Engineer: The target is a YlxR domain-containing protein from Bacillota: MKKIPMRMCVVTRERYPKMELLRIVKTSDGIVVDKTGKVNGHGCYIKRDIEVLNKARKNKILNRIFECDIDESIYEEIEKNID

The starting design is an antibody Fv, numbered sequentially along each chain: VH: EVQLVESGGGLVQPGGSLRLSCAASGFDFDFNFMNWVRQAPGKGLEWVGEIRTKLTSYTTHYAESVKGRFTISRDDSKNSLYLQMNSLKTEDTAVYYCARFGLESIGSSGYTYIFDPWGQGTTVTVSS VL: DIVMTQTPLSLSVTPGQPASISCKSSQSLLHETGINWLNWVLQKPGQSPQRLIYEATRRSSGVPDRFSGSGSGTDFTLKISRVEAEDVGVYYCMQIYEPATFGQGTKLEIK

In silico complex, binder last:
Amino acid sequence: MKKIPMRMCVVTRERYPKMELLRIVKTSDGIVVDKTGKVNGHGCYIKRDIEVLNKARKNKILNRIFECDIDESIYEEIEKNID
Amino acid sequence: EVQLVESGGGLVQPGGSLRLSCAASGFDFDFNFMNWVRQAPGKGLEWVGEIRTKLTSYTTHYAESVKGRFTISRDDSKNSLYLQMNSLKTEDTAVYYCARFGLESIGSSGYTYIFDPWGQGTTVTVSS
Amino acid sequence: DIVMTQTPLSLSVTPGQPASISCKSSQSLLHETGINWLNWVLQKPGQSPQRLIYEATRRSSGVPDRFSGSGSGTDFTLKISRVEAEDVGVYYCMQIYEPATFGQGTKLEIK
């Protein structure tokens, strides 16, 4: 039986199956939602949950992690990927 | 002023129970993880456990030495953290601190995780 | 559990001289985001612990600039450039990557 890959959500600091998370990556061209798992760069994971996203937005967690301002379009893209 | 005040310590026989409280003020209690850390006489700091927030349905994590015997809970409406200690052993003798773990603003750079403040501690003595 | 190992466990320092404390973790504290989840905590005699350094290198508000933190991954160092009498106490490194754990502590004394 293969083990399910687990990753930490940067907001909740709980570990979840990777499929329950969205990977956000800072690339040379900007911040993107990494839907393939293959985007190169510094990344973090956020649980697919609207309350988690709202906390990340309010507390500027991604700003700290990526050391830059986060365009609202990134939050909108993350939101689109929450079921 | 940010404050954490522990209470409920005392003398208890082995096998007994005790409930500690931590009253919080001066910060948004319900948005912060809360921790218990203990220090046996003449010894170093030992993490006991944590309770997270409503966002994760108040998940708890415990040090192996206390699992099954200690239960952490919180009441966000009272800004209070609790530690229920059952089946106490002499090695549980310590000063018990509560401590905040949460996000703090570092200006325009956003927020970072901090582990402070700490309370003044409450002393639990488990002795036959 | 992540094991934190401090060296030395005790220091005796002449006032005005430097001090250095090493901390090693059993696994990397460098999150893939580039942040090291390592704190330094000071417990002065008769007092509660207090945060000294966060994110391995950043001084907490009110901490004198003679304190500096360095290192990444598994190896971290706290330095005091000129030890003063008020610096006596026990210094702990503390990881917050997994649920927290502490090093054994380093007791700093004045010669």

How does it sit?

Analyst: All structures and binding effects here are computed, not measured. Heavy CDR2 lies against target Thr12, Arg13 and Glu14, heavy CDR3 reaches target Asn59 and Ile61, and light CDR1 covers target Gly43 to Tyr45, Arg64 and Ile65. Each step is compared with the parent, the best design so far.

Engineer: Heavy Leu103 rests against target Asn59 and Ile61. What does L103V do?

Analyst: Computed binding goes down. No reliable pose emerges, so it is only a guess that valine is too short.

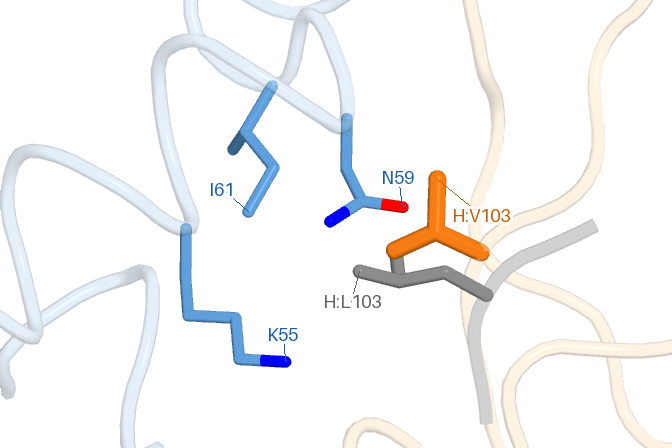
Heavy L103V, with the old side chain gray, the new one orange, and target Lys55, Asn59 and Ile61 blue. Each close-up shows one of several predicted models, with close polar atoms joined by dashes; the text follows the consensus of the predictions, so the two can differ.

Engineer: And light E32M, where glutamate touches target Gly43 and Tyr45?

Analyst: Predicted affinity is lower. Methionine's placement is too uncertain to say why.

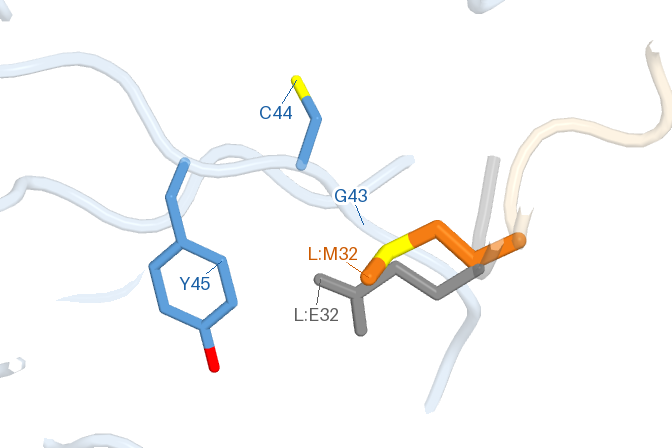
Light E32M with target Gly43, Cys44 and Tyr45.

Engineer: Heavy Arg52 hydrogen-bonds to the backbone of target Thr12 and Arg13 and forms a salt bridge with Glu14. What about R52K?

Analyst: Predicted binding is much stronger, and this becomes the parent. Lysine keeps those interactions, while heavy His61 settles against target Glu14. The slimmer side chain may fit better, though the contacts hardly explain so large a gain.

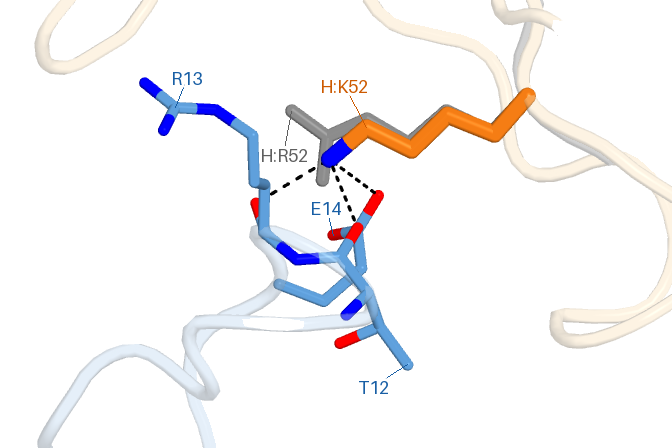
Heavy R52K with target Thr12, Arg13 and Glu14.

Engineer: Heavy Phe31 only grazes target Lys55. How does F31E fare?

Analyst: Computed binding goes up, and the edit is kept. Glutamate makes a salt bridge and a backbone hydrogen bond with that lysine, so complementary charge probably helps.

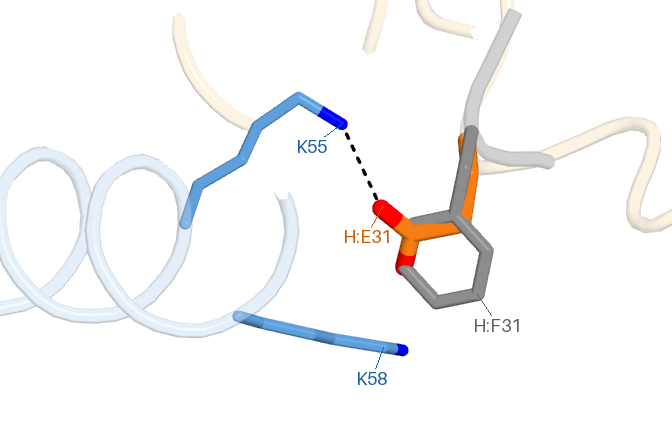
Heavy F31E with target Lys55 and Lys58.

Engineer: Light Y97Q replaces a tyrosine that just brushes target Arg13. Does it matter?

Analyst: Predicted affinity is about the same, so the parent stays. A backbone hydrogen bond to that arginine appears, but such bonds need no particular side chain.

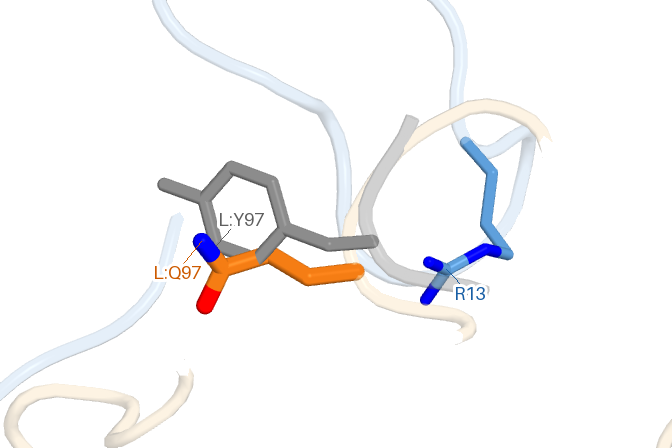
Light Y97Q with target Arg13.

Engineer: Heavy Tyr111 leans on target Asn59 and Lys60. What follows from Y111V?

Analyst: Computed binding holds level, and the edit is dropped. Valine touches target Ile61 instead, perhaps trading one modest contact for another.

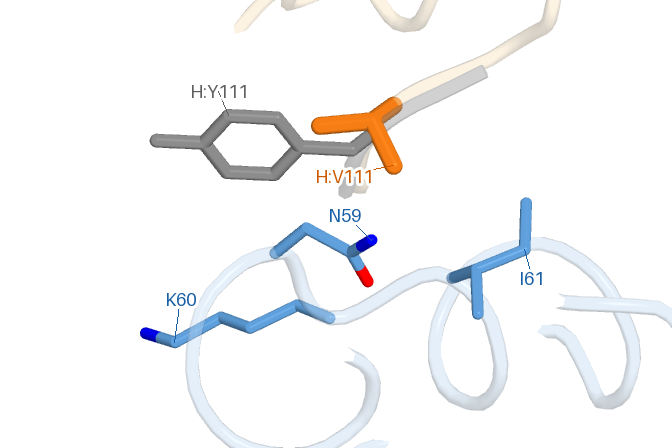
Heavy Y111V with target Asn59, Lys60 and Ile61.

Engineer: Light Glu55 forms a salt bridge with target Arg64. What about E55Y?

Analyst: Predicted binding is weaker. Tyrosine scarcely reaches the arginine, and although heavy Ile106 now touches it, that apparently cannot replace the charge pair.

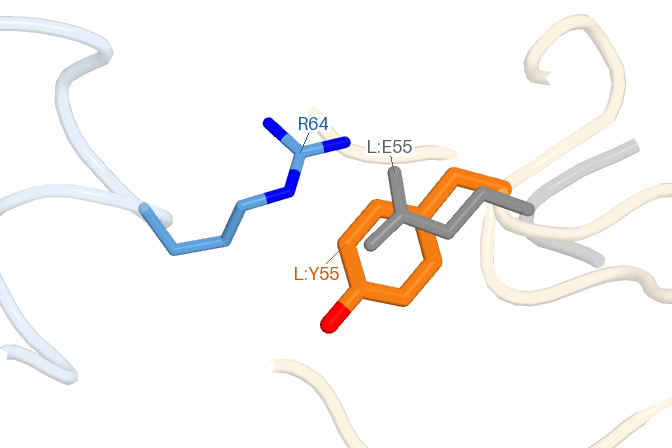
Light E55Y with target Arg64.

Engineer: This step pairs heavy F33Y with light E32Y. The phenylalanine contacts target Arg13, and the glutamate target Tyr45.

Analyst: Together they lower predicted affinity. Heavy Tyr33 hydrogen-bonds to the target backbone at Thr12, and light Tyr32 does so at His42, also touching target Gly43 and Phe66. Both original contacts vanish, which may outweigh the new bonds, but neither edit can be blamed alone.

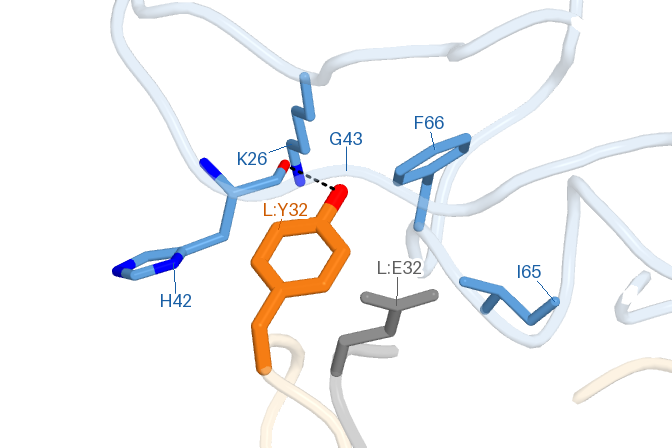
Light E32Y with target His42, Gly43 and Phe66, the old binder overlaid on the new pose.

Engineer: Heavy Lys52 holds target Thr12, Arg13 and Glu14. What happens on reverting with K52R?

Analyst: Computed binding goes down. Arginine keeps the salt bridge but here lacks the bond to target Thr12, again suggesting that lysine fits better.

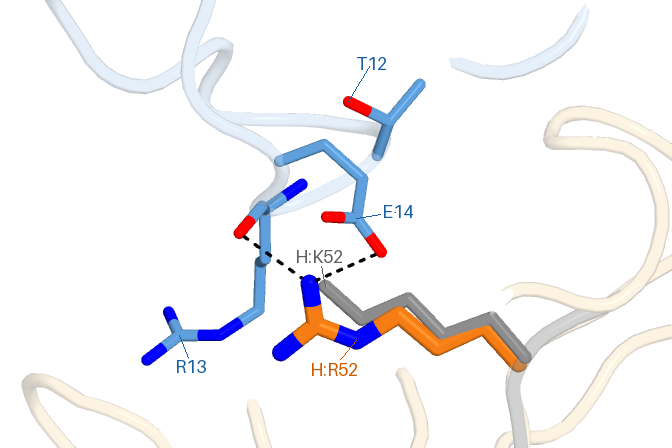
Heavy K52R with target Thr12, Arg13 and Glu14.

Engineer: What about heavy Y113W with light R58H? The tyrosine bonds to the backbone of target Val10 and Val11 and touches Arg13 and Ile61; the light arginine sits near target Arg64.

Analyst: Predicted affinity hardly moves, and neither is kept. Tryptophan lies against target Val11 and Arg13 without those hydrogen bonds, while histidine removes a like-charge pairing. A loss and a gain may cancel.

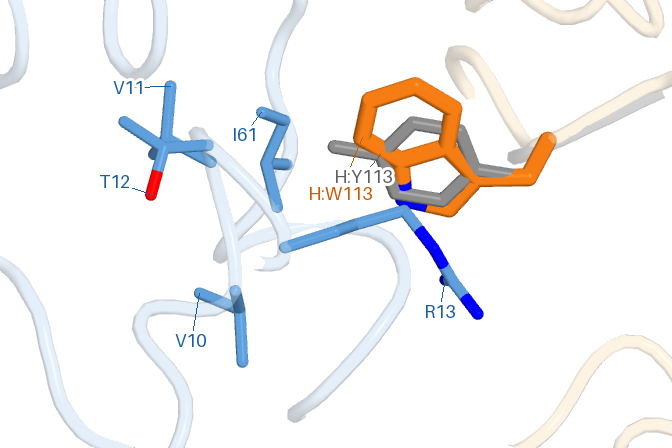
Heavy Y113W with target Val10, Val11, Arg13 and Ile61.

Engineer: Heavy Phe101 also lies against target Arg13. And F101L?

Analyst: Computed binding is essentially unchanged, so the parent stands. Leucine hardly meets the arginine, suggesting that this ring contributes little.

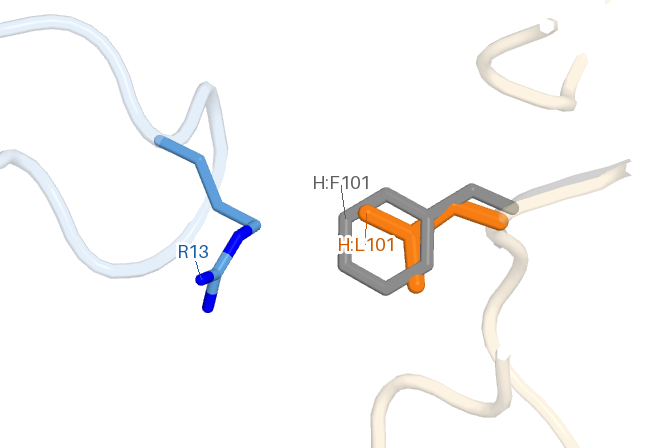
Heavy F101L with target Arg13.

Engineer: Next come heavy G110W and light T33Y. The glycine has no stable contact; the threonine touches target Cys44 and Ile65.

Analyst: Predicted binding is similar, and both are set aside. Tryptophan reaches target Arg64 and Glu67, and tyrosine adds target Val10. Covering more surface here seems insufficient.

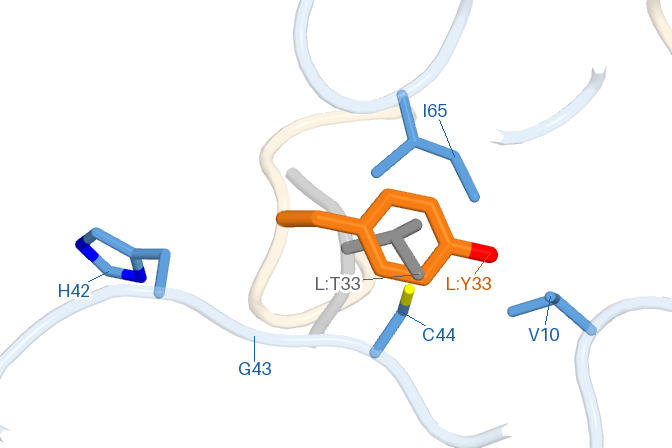
Light T33Y with target Val10, Cys44 and Ile65.

Engineer: Heavy Leu55 sits among target Thr12, Glu51 and Val52. What does L55F do?

Analyst: It gives lower predicted affinity. Phenylalanine leaves that patch for target Lys55, probably because the ring cannot fit where leucine does.

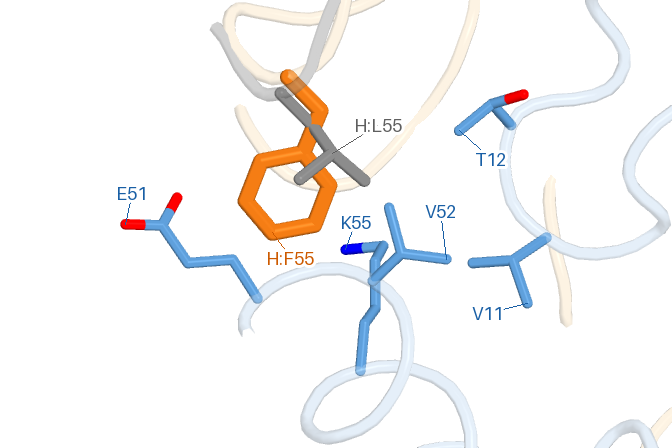
Heavy L55F with target Thr12, Glu51, Val52 and Lys55.

Engineer: Back at heavy Tyr111, against target Asn59 and Lys60, what about Y111A?

Analyst: There is little change in computed binding, and the parent remains. Alanine makes a backbone-to-backbone hydrogen bond with target Lys60. As with valine, the ring looks dispensable.

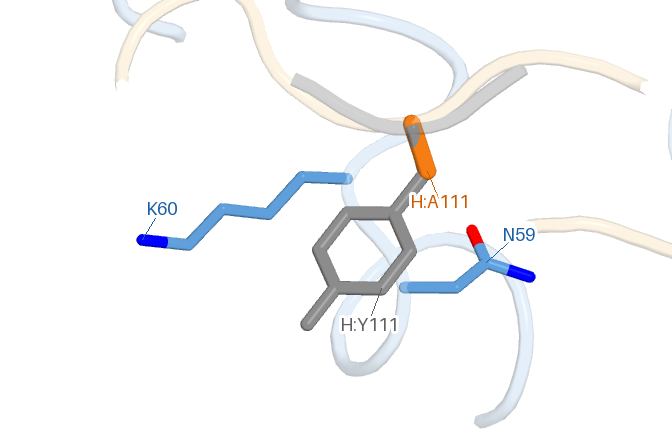
Heavy Y111A with target Asn59 and Lys60.

Engineer: And heavy T112S with light T33L? The heavy threonine skims target Arg64; the light one contacts target Cys44 and Ile65.

Analyst: Predicted affinity stays level, so neither carries forward. Serine finds no lasting partner, while leucine touches target His42, Gly43, Ile65 and Phe66. Both positions appear tolerant, unless the effects offset.

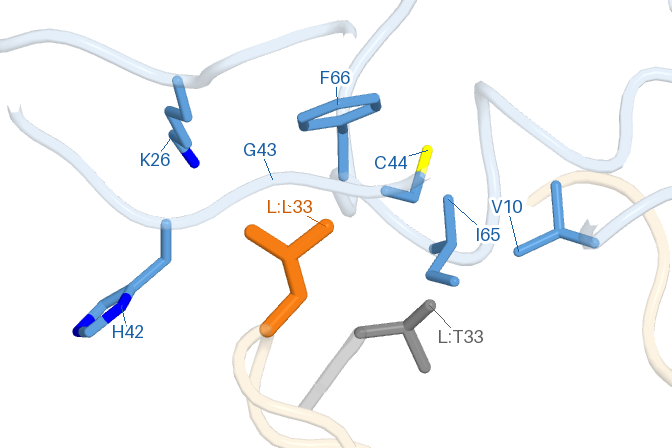
Light T33L with target His42, Gly43, Ile65 and Phe66.

Engineer: Heavy L55P changes the leucine on target Thr12, Glu51 and Val52. How does it fare?

Analyst: Predicted binding is weaker. Proline makes no consistent contact. Like phenylalanine it vacates the patch, which suggests that leucine's packing matters.

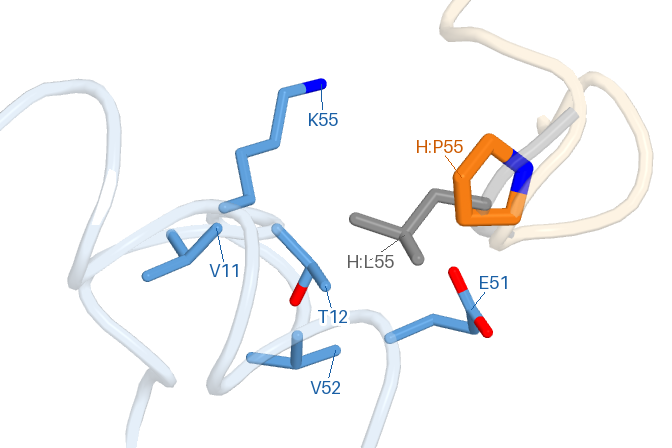
Heavy L55P with target Thr12, Glu51 and Val52.

Engineer: What about heavy Y111S and Y113W together? The first tyrosine touches target Asn59 and Lys60; the second, target Val10, Val11, Arg13 and Ile61.

Analyst: Computed binding goes up, making this the parent. Serine hydrogen-bonds to the backbone of target Asn59. Tryptophan bonds to that of target Val10 and lies against Val11, Arg13 and Ile61, while heavy Ser109 gains a backbone bond with target Arg64. A small residue may let the loop settle around the larger ring, but neither edit is isolated.

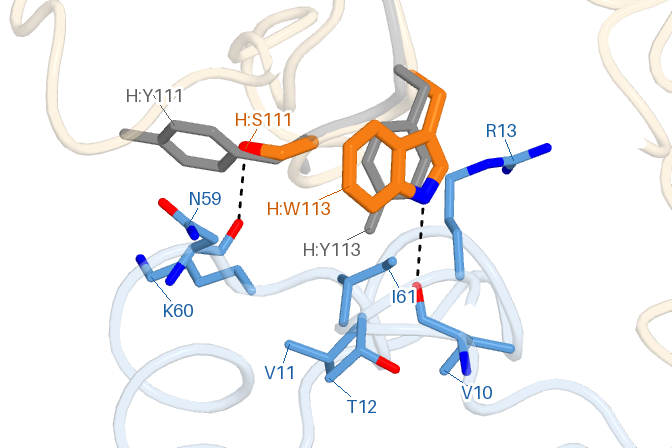
Heavy Y111S and Y113W with target Val10, Val11, Arg13, Asn59 and Ile61.

Engineer: Now take heavy F33Y with light T33F. The phenylalanine touches target Thr12 and Arg13, and the threonine target Ile65.

Analyst: Predicted affinity is lower. Heavy Tyr33 bonds to the backbone of target Thr12 but leaves Arg13; light Phe33 adds target Val10, His42 and Cys44. Both steps containing heavy F33Y lose that arginine contact, making it a suspect, though it never appears alone.

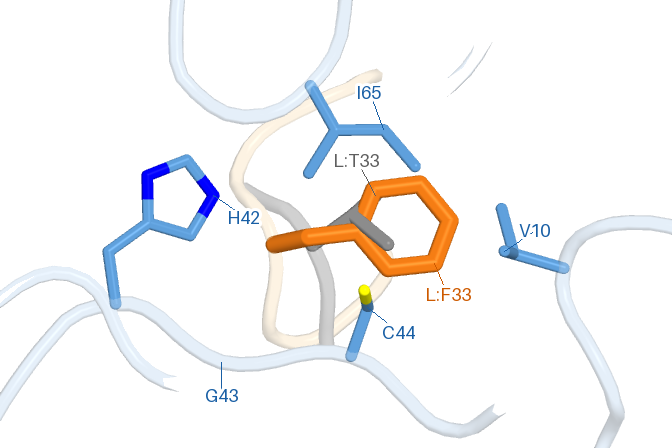
Light T33F with target Val10, His42, Cys44 and Ile65.

Engineer: Which design comes out best?

Analyst: The one carrying heavy F31E, R52K, Y111S and Y113W, with far stronger predicted binding than the start: VH: EVQLVESGGGLVQPGGSLRLSCAASGFDFDENFMNWVRQAPGKGLEWVGEIKTKLTSYTTHYAESVKGRFTISRDDSKNSLYLQMNSLKTEDTAVYYCARFGLESIGSSGSTWIFDPWGQGTTVTVSS VL: DIVMTQTPLSLSVTPGQPASISCKSSQSLLHETGINWLNWVLQKPGQSPQRLIYEATRRSSGVPDRFSGSGSGTDFTLKISRVEAEDVGVYYCMQIYEPATFGQGTKLEIK

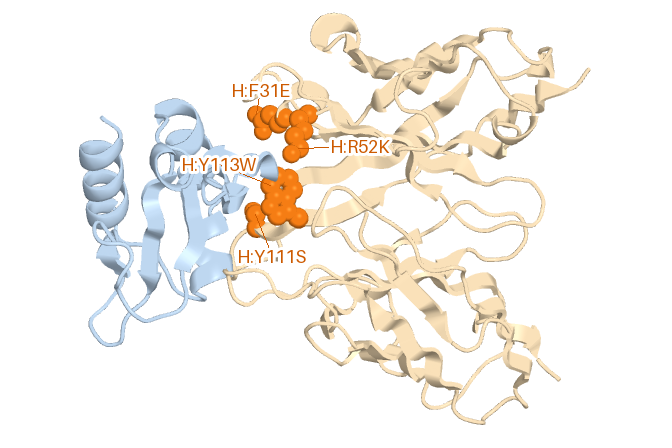
The final complex, target pale blue and binder pale orange, with side chains that differ from the start as orange spheres.

Engineer: So what does this target want from a binder?

Analyst: The predictions favor a close fit along target Val10 to Glu14. That means lysine rather than arginine at heavy 52, leucine at heavy 55, and probably phenylalanine at heavy 33. In heavy CDR3 they favor serine at 111 together with tryptophan at 113, both bonding to target backbone.

They also favor glutamates facing the target's positive charges: light 55 by target Arg64, light 32 by target Arg7 in the final model, and heavy 31 by target Lys55, although that last pair ends with only its backbone bond.

They argue against shortening heavy Leu103 to valine, putting phenylalanine or proline at heavy 55, or using methionine at light 32 or tyrosine at light 55. Extra bulk at light 33, seen only in paired edits, adds contacts without raising predicted affinity.